Side-chain edits in an antibody Fv against the PrsA PpiC domain

The target was the PpiC domain of the foldase PrsA from Clostridium tetani.

Target sequence: KPTFHAQHVLVKTEEEAKKVKARLDKGEDIKKIAKELSIDPSAKENSGDLGKAPYSSMVKPFADAIVKLNKGEISQPVKSQFGYHVIKLID

Starting Fv, with heavy (HC) and light (LC) chains each numbered sequentially: VH: QVQLVQSGAEVKKPGASVKVSCKASGYTFDGYYMHWVRQAPGQGLEWMGYILPFIDDTKYHQNFKDRVTMTRDTSISTAYMELSRLRSDDTAVYYCARSKHPLFITNAMAYWGQGTTVTVSS VL: DIVMSQSPSSLSASVGDRVTITCKSSQSLEDDDDDSLNLAWYQQKPGKSPKLLIYWVDDLESGVPDRFSGSGSGTDFTLTISSLQPEDFATYYCQQGYGPYTFGQGTKLEIK

Folding the sequences together gives this model.
């Protein structure tokens, strides 16, 4: 059962997501950015950390992005029905 | 912690409608799917549909699609299920149930309300 | 709809027994490669709401005793209770989450 541990920040626009990506690439803490900027309501509880989940349980665009990441890597902005995600693969 | 408290039992005539409420507490209401599941006396569990409060997105099982409406009021963390044109075989306990994981992850129903008995009799 | 067929419909067992309940889906729950993942097991006692036991086939829900375990793939799934306790008297349901969601018809477990 292939599982991934991912974190994300959800924002409304691609431009906001690009700025989030840039901050993460510079080494800023994704949990801090998620609490500050994420529009994902659950970020108030989990700071963007979604825990481990199977690939097939994730919405398609999110799952497709995760399978392309290496451990520790941060995605380009990913469009979904909820907005734009910036995803970090933890393992 | 997480609590789902449903409205009280209802007795209805065939042809009427019922609206069951489910008040959530102990978590971020918008961040999780809310399912509705019913159970007729002596029978198994039947999924009716869900609502995703964050974007007000609903999915209904085909058996209920033309009679059910699922809504929410995020200001009071409450989900609603309304079933119209009631028949005697709609007699059941109706449950709300929250998904285990937040948005983007589909999964099981980890937290359940206490159930609302709806009796439809002529 | 994906039909979930449980067996047996009911069974009696003694405290300490190993109990196995099976669930078969009408079509494979695996989408492309390998594993069935959206499969859960619930326990329901008379007059009570269902309680989640296992999700994603074999992940144990927090607070559920480790005598409960799940396994399976494709169309065949199993809930196992390794050493039956008196409080395990209940009806057990499997559920697939590939939407529209469906439950098995239930397995009533009676303790001798």
């Amino acid at each position: 059962k292939p599982t991934f541990h991912a974190q994300h920040v959800l924002v409304k626009t691609e431009e906001e997501a690009k700025k989030v990506k840039a901050r993460l690439d510079k080494g800023e803490d994704i949990k801090k950015i998620a609490k500050e900027l994420s529009i994902d309501p659950s970020a108030k509880e989990n700071s963007g950390d979604l825990g481990k989940a199977p690939y097939s349980s994730m919405v398609k665009p999110f799952a497709d992005a995760i399978v392309k990441l290496n451990k520790g890597e941060i995605s380009q902005p990913v469009k979904s029905q909820f907005g734009y995600h910036v995803i970090k693969l933890i393992d | 912690q997480v609590q789902l408290v449903q409205s009280g039992a209802e007795v209805k005539k065939p042809g009427a409608s019922v609206k069951v409420s489910c008040k959530a507490s102990g978590y971020t209401f918008d961040g999780y799917y809310m399912h509705w599941v019913r159970q007729a006396p002596g029978q198994g569990l039947e999924w009716m549909g869900y609502i995703l409060p964050f974007i007000d997105d609903t999915k209904y099982h085909q058996n209920f699609k033309d009679r059910v409406t699922m809504t929410r009021d995020t200001s009071i963390s409450t989900a609603y299920m309304e079933l119209s044109r009631l028949r005697s075989d709609d007699t059941a306990v109706y449950y709300c149930a929250r998904s285990k994981h937040p948005l983007f992850i589909t999964n099981a129903m980890a937290y359940w309300g206490q159930g609302t008995t709806v009796t439809v009799s002529s | 709809d994906i039909v979930m067929s449980q067996s047996p419909s009911s069974l009696s067992a003694s405290v300490g027994d190993r109990v196995t309940i099976t669930c078969k889906s009408s079509q494979s729950l695996e989408d492309d490669d390998d594993d069935s993942l959206n499969l859960a097991w619930y326990q329901q006692k008379p007059g009570k709401s269902p309680k989640l036991l296992i999700y994603w086939v074999d992940d144990l829900e927090s607070g559920v005793p480790d005598r409960f375990s799940g396994s399976g793939s494709g169309t065949d799934f199993t809930l196992t209770i390794s050493s039956l306790q008196p409080e395990d008297f209940a009806t057990y349901y499997c559920q697939q989450g590939y939407g529209p969601y469906t439950f098995g018809q239930g397995t009533k477990l009676e303790i001798k």

All structures and binding effects described here were predicted by computation, and none was measured.

1. With L to M at HC position 103 and D to N at LC position 33, the design outperformed the starting Fv in silico. The methionine lay against target F82, as leucine had. The asparagine met target Y55, where aspartate had made no lasting contact. A neutral side chain may sit more easily beside that ring, although neither edit was tested alone. Both entered the baseline.

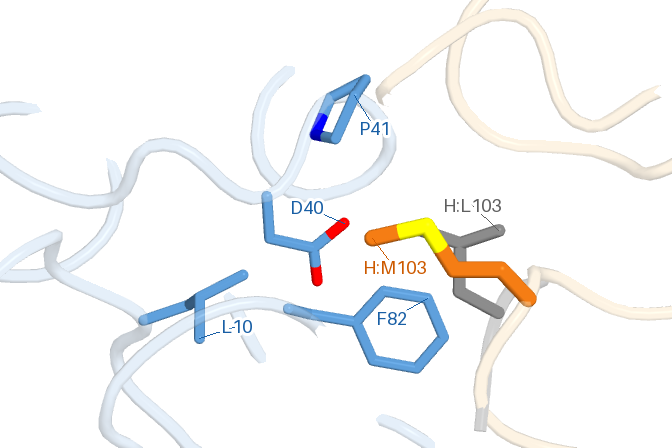
HC L to M at position 103 near target L10, D40, P41 and F82, with the old side chain gray, the new orange and target residues blue. In every panel, a dashed line is a polar contact in that particular model; only those that persist from model to model count as bonds in the text.

2. Y to F at HC position 33 and D to N at HC position 57 were together expected to reduce affinity. HC Y33 had grazed target Q81 and F82, and phenylalanine held neither. HC position 57 only brushed Q81 in either form. Such faint contacts explained little, and the baseline stood.

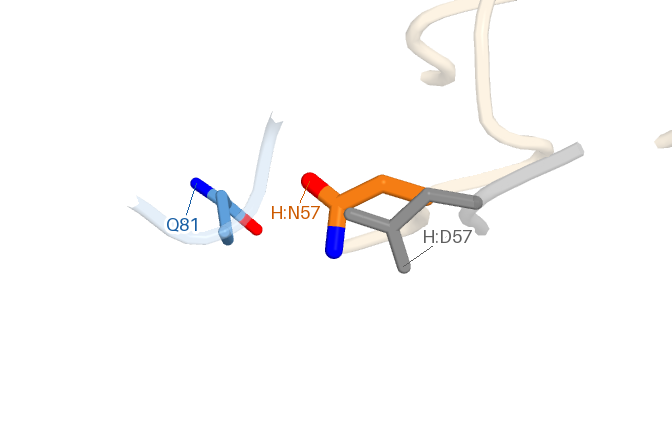
HC D to N at position 57 beside target Q81.

3. M to R at HC position 103, with F to Y at HC position 104, greatly underperformed the baseline in silico. Arginine kept target F82 and formed a salt bridge with D40. HC Y104, however, lacked the phenylalanine's contacts with target L10 and L50 and its backbone hydrogen bond to V59. The pair may have unseated the loop at a cost the salt bridge could not repay. Neither edit was kept.

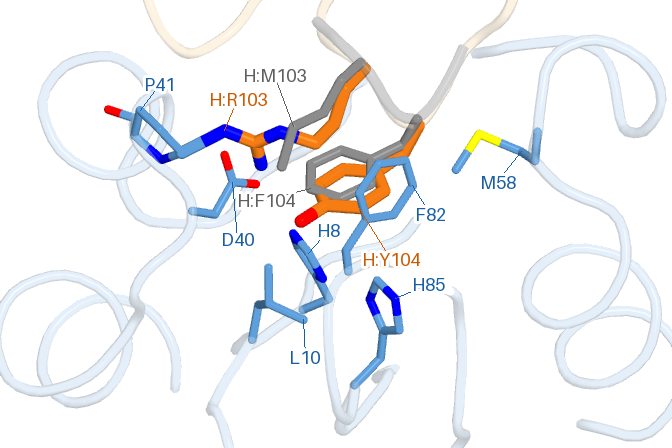
HC M to R at position 103 and F to Y at position 104 among target H8, L10, D40, F82 and H85.

4. F to H at HC position 54 and N back to D at LC position 33 were expected to reduce affinity sharply. Histidine retained target P41 but lost I39 and F82, suggesting that a smaller, polar ring covered this hydrophobic patch poorly. The aspartate gave up target Y55. Elsewhere, LC D35 reached target K1 and HC T106 lost its side-chain hydrogen bond to S57. The baseline was retained.

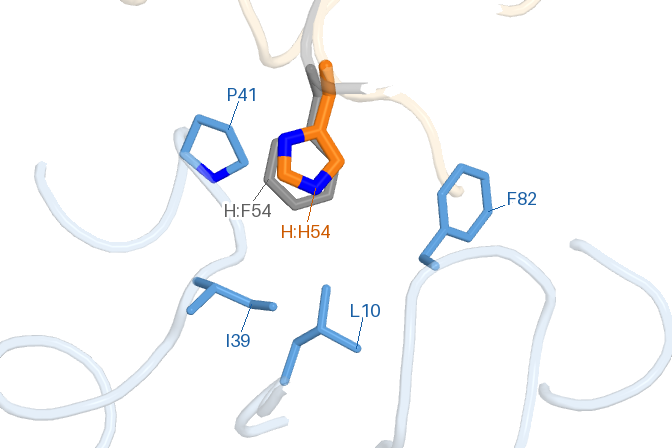
HC F to H at position 54 with target L10, I39, P41 and F82.

5. F to Y at HC position 104, D to S at LC position 31 and N to Y at LC position 33 left predicted affinity about the same. HC Y104 kept the backbone bond to target V59 and added hydrogen bonds to D40, S42 and N46, but lost L10, F82 and H85. LC Y33 rested on target Y55 and V67, while LC S31 stayed peripheral. Polar gains may have balanced packing losses, and the edits were not adopted.

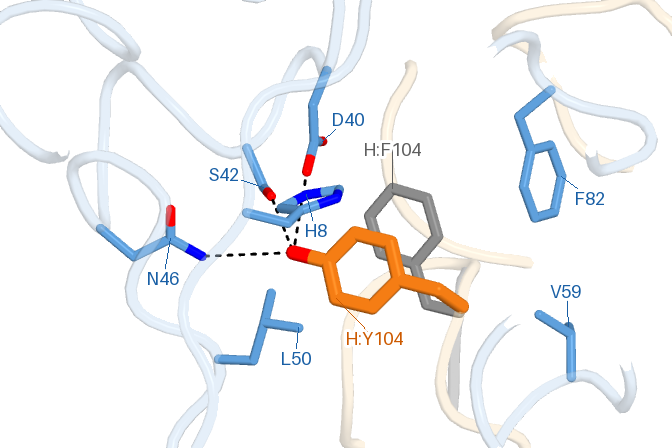
HC F to Y at position 104 among target H8, D40, S42, N46 and V59.

6. A variant with I to F at HC position 55, N to V at LC position 33 and D to G at LC position 59 underperformed in silico. The phenylalanine and valine preserved existing contacts with target F82 and Y55, respectively. Glycine removed a salt bridge to target K1, which also lost contact with LC L37. The looser hold on K1 was a plausible cause, though not isolated. The variant was dropped.

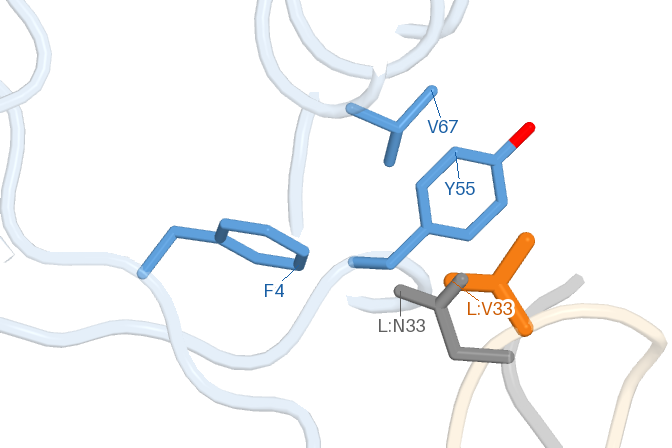
LC N to V at position 33 near target F4, Y55 and V67, with the old binder superimposed on the new pose.

7. G to W at HC position 31 and I to M at HC position 105 underperformed by a wide margin in silico. The glycine had skimmed target P41, and the isoleucine had rested on A53 and S57. The variant could not be placed reliably on the target, so its contacts were unknown and crowding by tryptophan remained a conjecture. Both edits were discarded.

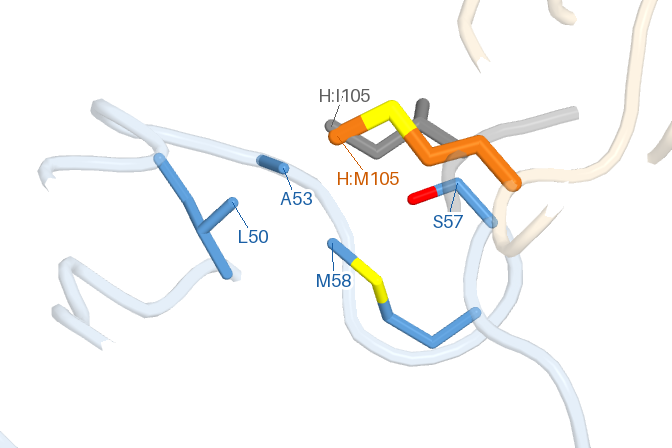
HC I to M at position 105 with target L50, A53, S57 and M58.

8. G to A at HC position 31 and I to F at HC position 105 were expected to enhance affinity. Alanine settled against target P41 and S42, while phenylalanine kept A53 and S57 and extended to L50 and M58. Each added nonpolar bulk that appeared to fill available space, so the credit could not be divided. Both joined the baseline.

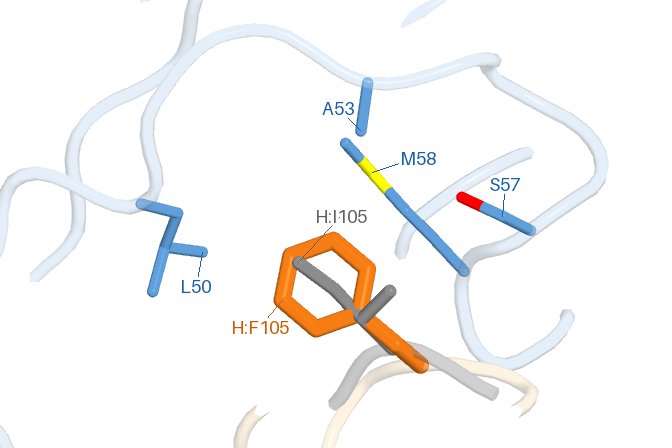
HC I to F at position 105 with target L50, A53, S57 and M58.

9. In the LC, D to S at position 32, D to Y at position 35 and W to Q at position 56 were expected to reduce affinity greatly. Serine lost target K60. Tyrosine exchanged a hydrogen bond to target S56 for one to D64 and met Y55, K60 and A63. Glutamine kept target S57 and gained a backbone hydrogen bond to K1, but lost A53 and P54. The new contacts apparently could not replace the aspartates and the broad indole ring, and the baseline held.

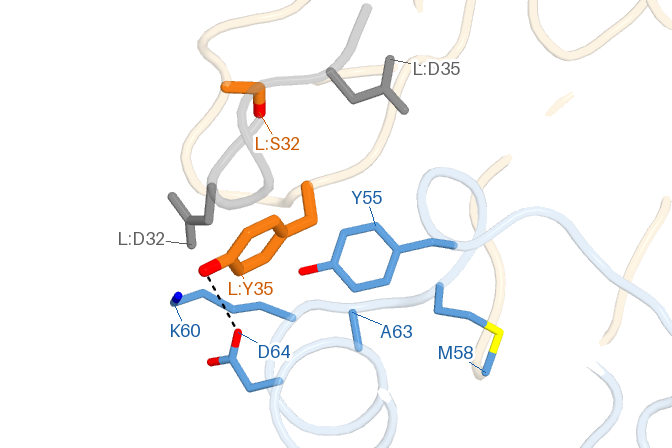
LC D to S at position 32 and D to Y at position 35 near target Y55, K60, A63 and D64, with the old binder superimposed on the new pose.

10. T to N at HC position 28, paired with L to N at LC position 37, underperformed in silico. HC N28 bonded to the backbone of target P41 but forfeited the threonine's hydrogen bonds to E45. LC L37 had covered target K1, P54, S56 and S57, whereas asparagine scarcely reached S56, and LC D35 lost its bond to that serine. This surface may have suited leucine better than a polar group of similar size. Neither edit was retained.

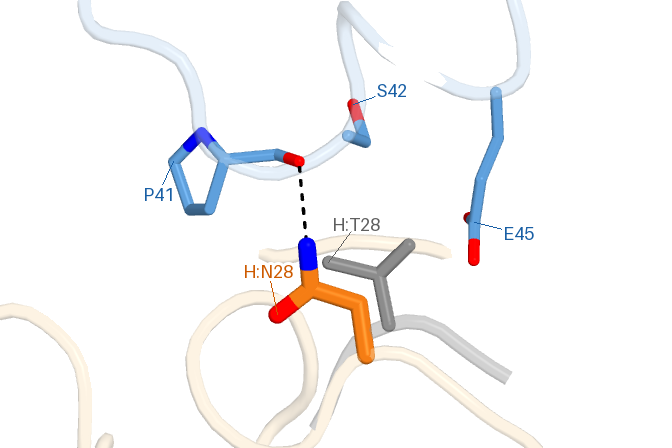
HC T to N at position 28 beside target P41, S42 and E45.

11. D to Y at HC position 30, F to I at HC position 54 and N to T at LC position 33 severely underperformed in silico. In the baseline, HC D30 lay on target P41, HC F54 lay on I39 and P41, and LC N33 made only glancing contacts. No dependable binding geometry emerged for the variant, which left the cause unresolved. The edits were set aside.

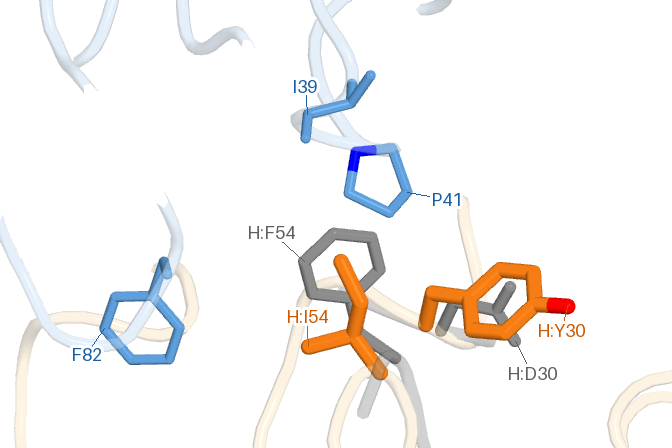
HC D to Y at position 30 and F to I at position 54 with target I39, P41 and F82.

12. Y to N at HC position 27 and W to D at LC position 56 were expected to reduce affinity. The asparagine lost only a marginal contact with target E45. The aspartate lost the tryptophan's packing on target A53, P54 and S57. HC F104 and F105 also slipped from target L10 and A53, respectively, although HC F54 gained L10 and F82. As in trial 9, a smaller polar residue seemed a poor substitute for the indole. The baseline stayed.

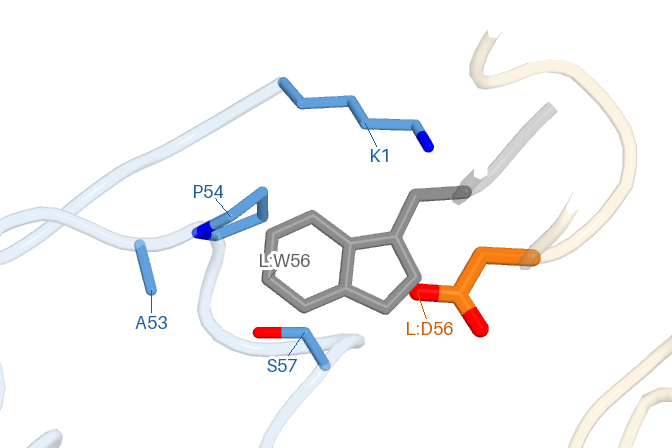
LC W to D at position 56 with target K1, A53, P54 and S57.

13. With Y to R at HC position 27 and D to N at LC position 31, the design roughly matched the baseline in silico. Arginine only grazed target E45, forming no salt bridge, and asparagine lost a faint contact with S56. HC T28 gave up its hydrogen bonds to target E45 but met S42, and HC F54 gained F82. These shifts may have cancelled, and the edits were not carried forward.

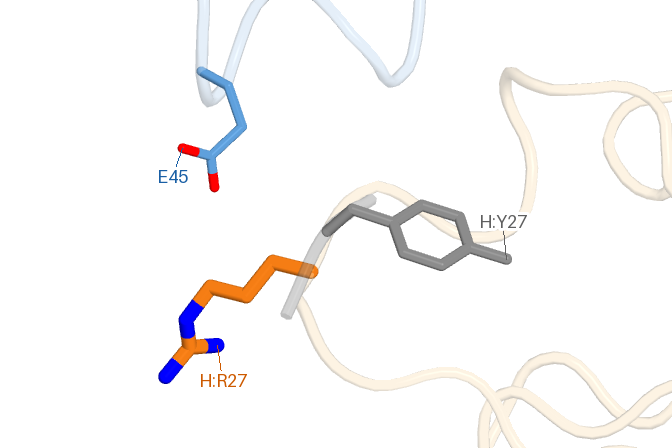
HC Y to R at position 27 near target E45, with the old binder superimposed on the new pose.

14. In the HC, T to I at position 28, P to L at position 102 and F to Y at position 104 together outperformed the baseline in silico. Isoleucine stayed on target P41 and E45 without the threonine's hydrogen bonds, and leucine replaced proline against S42. Tyrosine lost target L10 but gained L50, F62 and a hydrogen bond to D40, while keeping H8, F82, H85 and the V59 backbone bond. Nearby, HC F54 gained target L10 and F82. Unlike in trial 5, polar bonding came with the F82 and H85 packing intact, which may have helped. All three edits entered the baseline.

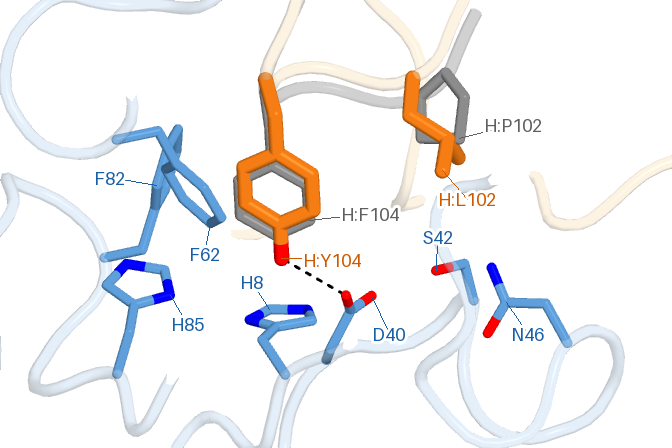
HC P to L at position 102 and F to Y at position 104 among target H8, D40, S42, F62, F82 and H85.

15. A to L at HC position 31, M to F at HC position 103 and T to E at HC position 106 were expected to reduce affinity steeply. Leucine contacted target P41 and S42, and phenylalanine kept F82. Glutamate preserved the backbone bond to target S57 but lacked the threonine's hydroxyl and its hydrogen bond. HC I28, F54 and I55 lost target P41, I39 and Q81, respectively, suggesting that the added bulk displaced neighboring loops. The variant was rejected.

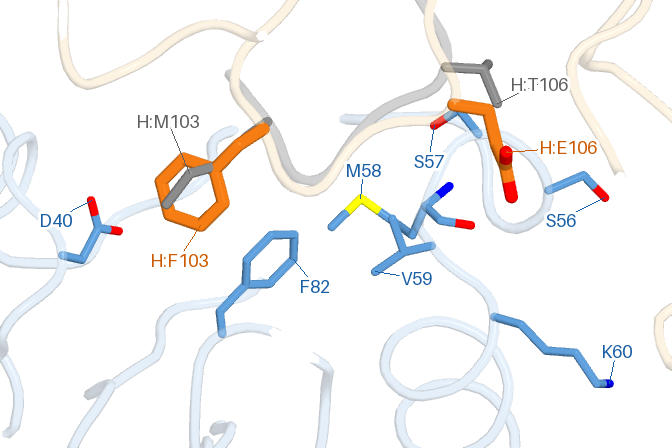
HC M to F at position 103 and T to E at position 106 near target D40, S57, V59 and F82.

16. Y back to F at HC position 104, with T to I at HC position 106, performed about as well as the baseline in silico. Phenylalanine lost target F62 and the hydrogen bond to D40, while isoleucine traded a side-chain hydrogen bond for packing on S57. The backbone bonds to target V59 and S57 survived, suggesting that neither hydroxyl was essential. The baseline was unchanged.

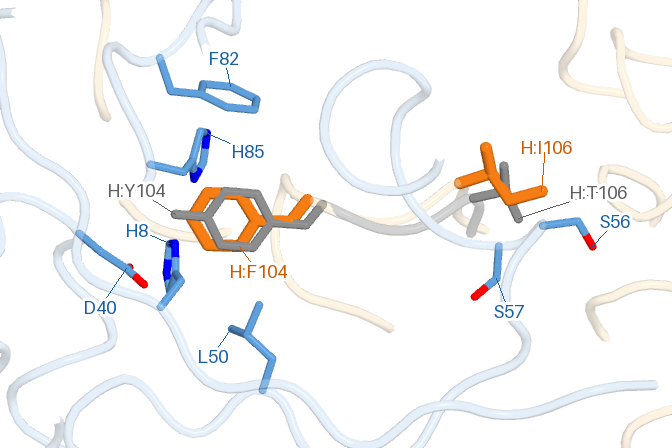
HC Y to F at position 104 and T to I at position 106 with target H8, D40, S57, F82 and H85.

The best design came from trial 14 and far outperformed the start in silico, with a confidently modelled interface. It carried HC I28, A31, L102, M103, Y104 and F105, together with LC N33.

Final sequence: VH: QVQLVQSGAEVKKPGASVKVSCKASGYIFDAYYMHWVRQAPGQGLEWMGYILPFIDDTKYHQNFKDRVTMTRDTSISTAYMELSRLRSDDTAVYYCARSKHLMYFTNAMAYWGQGTTVTVSS VL: DIVMSQSPSSLSASVGDRVTITCKSSQSLEDDNDDSLNLAWYQQKPGKSPKLLIYWVDDLESGVPDRFSGSGSGTDFTLTISSLQPEDFATYYCQQGYGPYTFGQGTKLEIK

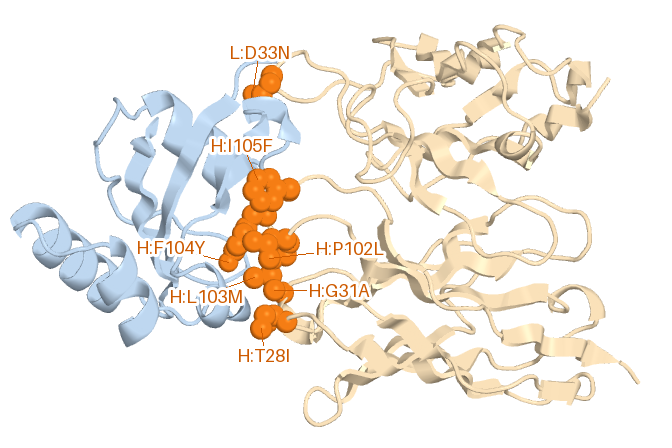
The whole final complex, with the target pale blue, the binder pale orange and side chains that differ from the start as orange spheres.

The predictions favored an interface centered on the third HC loop. An aromatic residue at HC position 104, either Y or F, sat among target H8, D40, L50, F82 and H85, with backbone bonds from HC positions 104 and 106 to target V59 and S57. Around it, they favored M at HC position 103 against target F82, F at HC position 105 over target A53, S57 and M58, and a small alanine at HC position 31. Hydrophobic HC I28 and L102 met target P41 and S42, and HC F54 covered target L10, I39, P41 and F82. In the LC, they favored W56 and L37 over target P54 and S57, neutral N33 beside target Y55, and aspartates facing target K1, S56 and K60.

Because edits always came in groups, what to avoid remained an inference. The disfavored designs included those with bulky residues at HC position 31, charge at HC position 103 or 106, replacements for HC F54, or polar residues in place of LC L37 or W56. A new salt bridge or hydrogen bond did not rescue predicted affinity in designs that gave up much of this packing.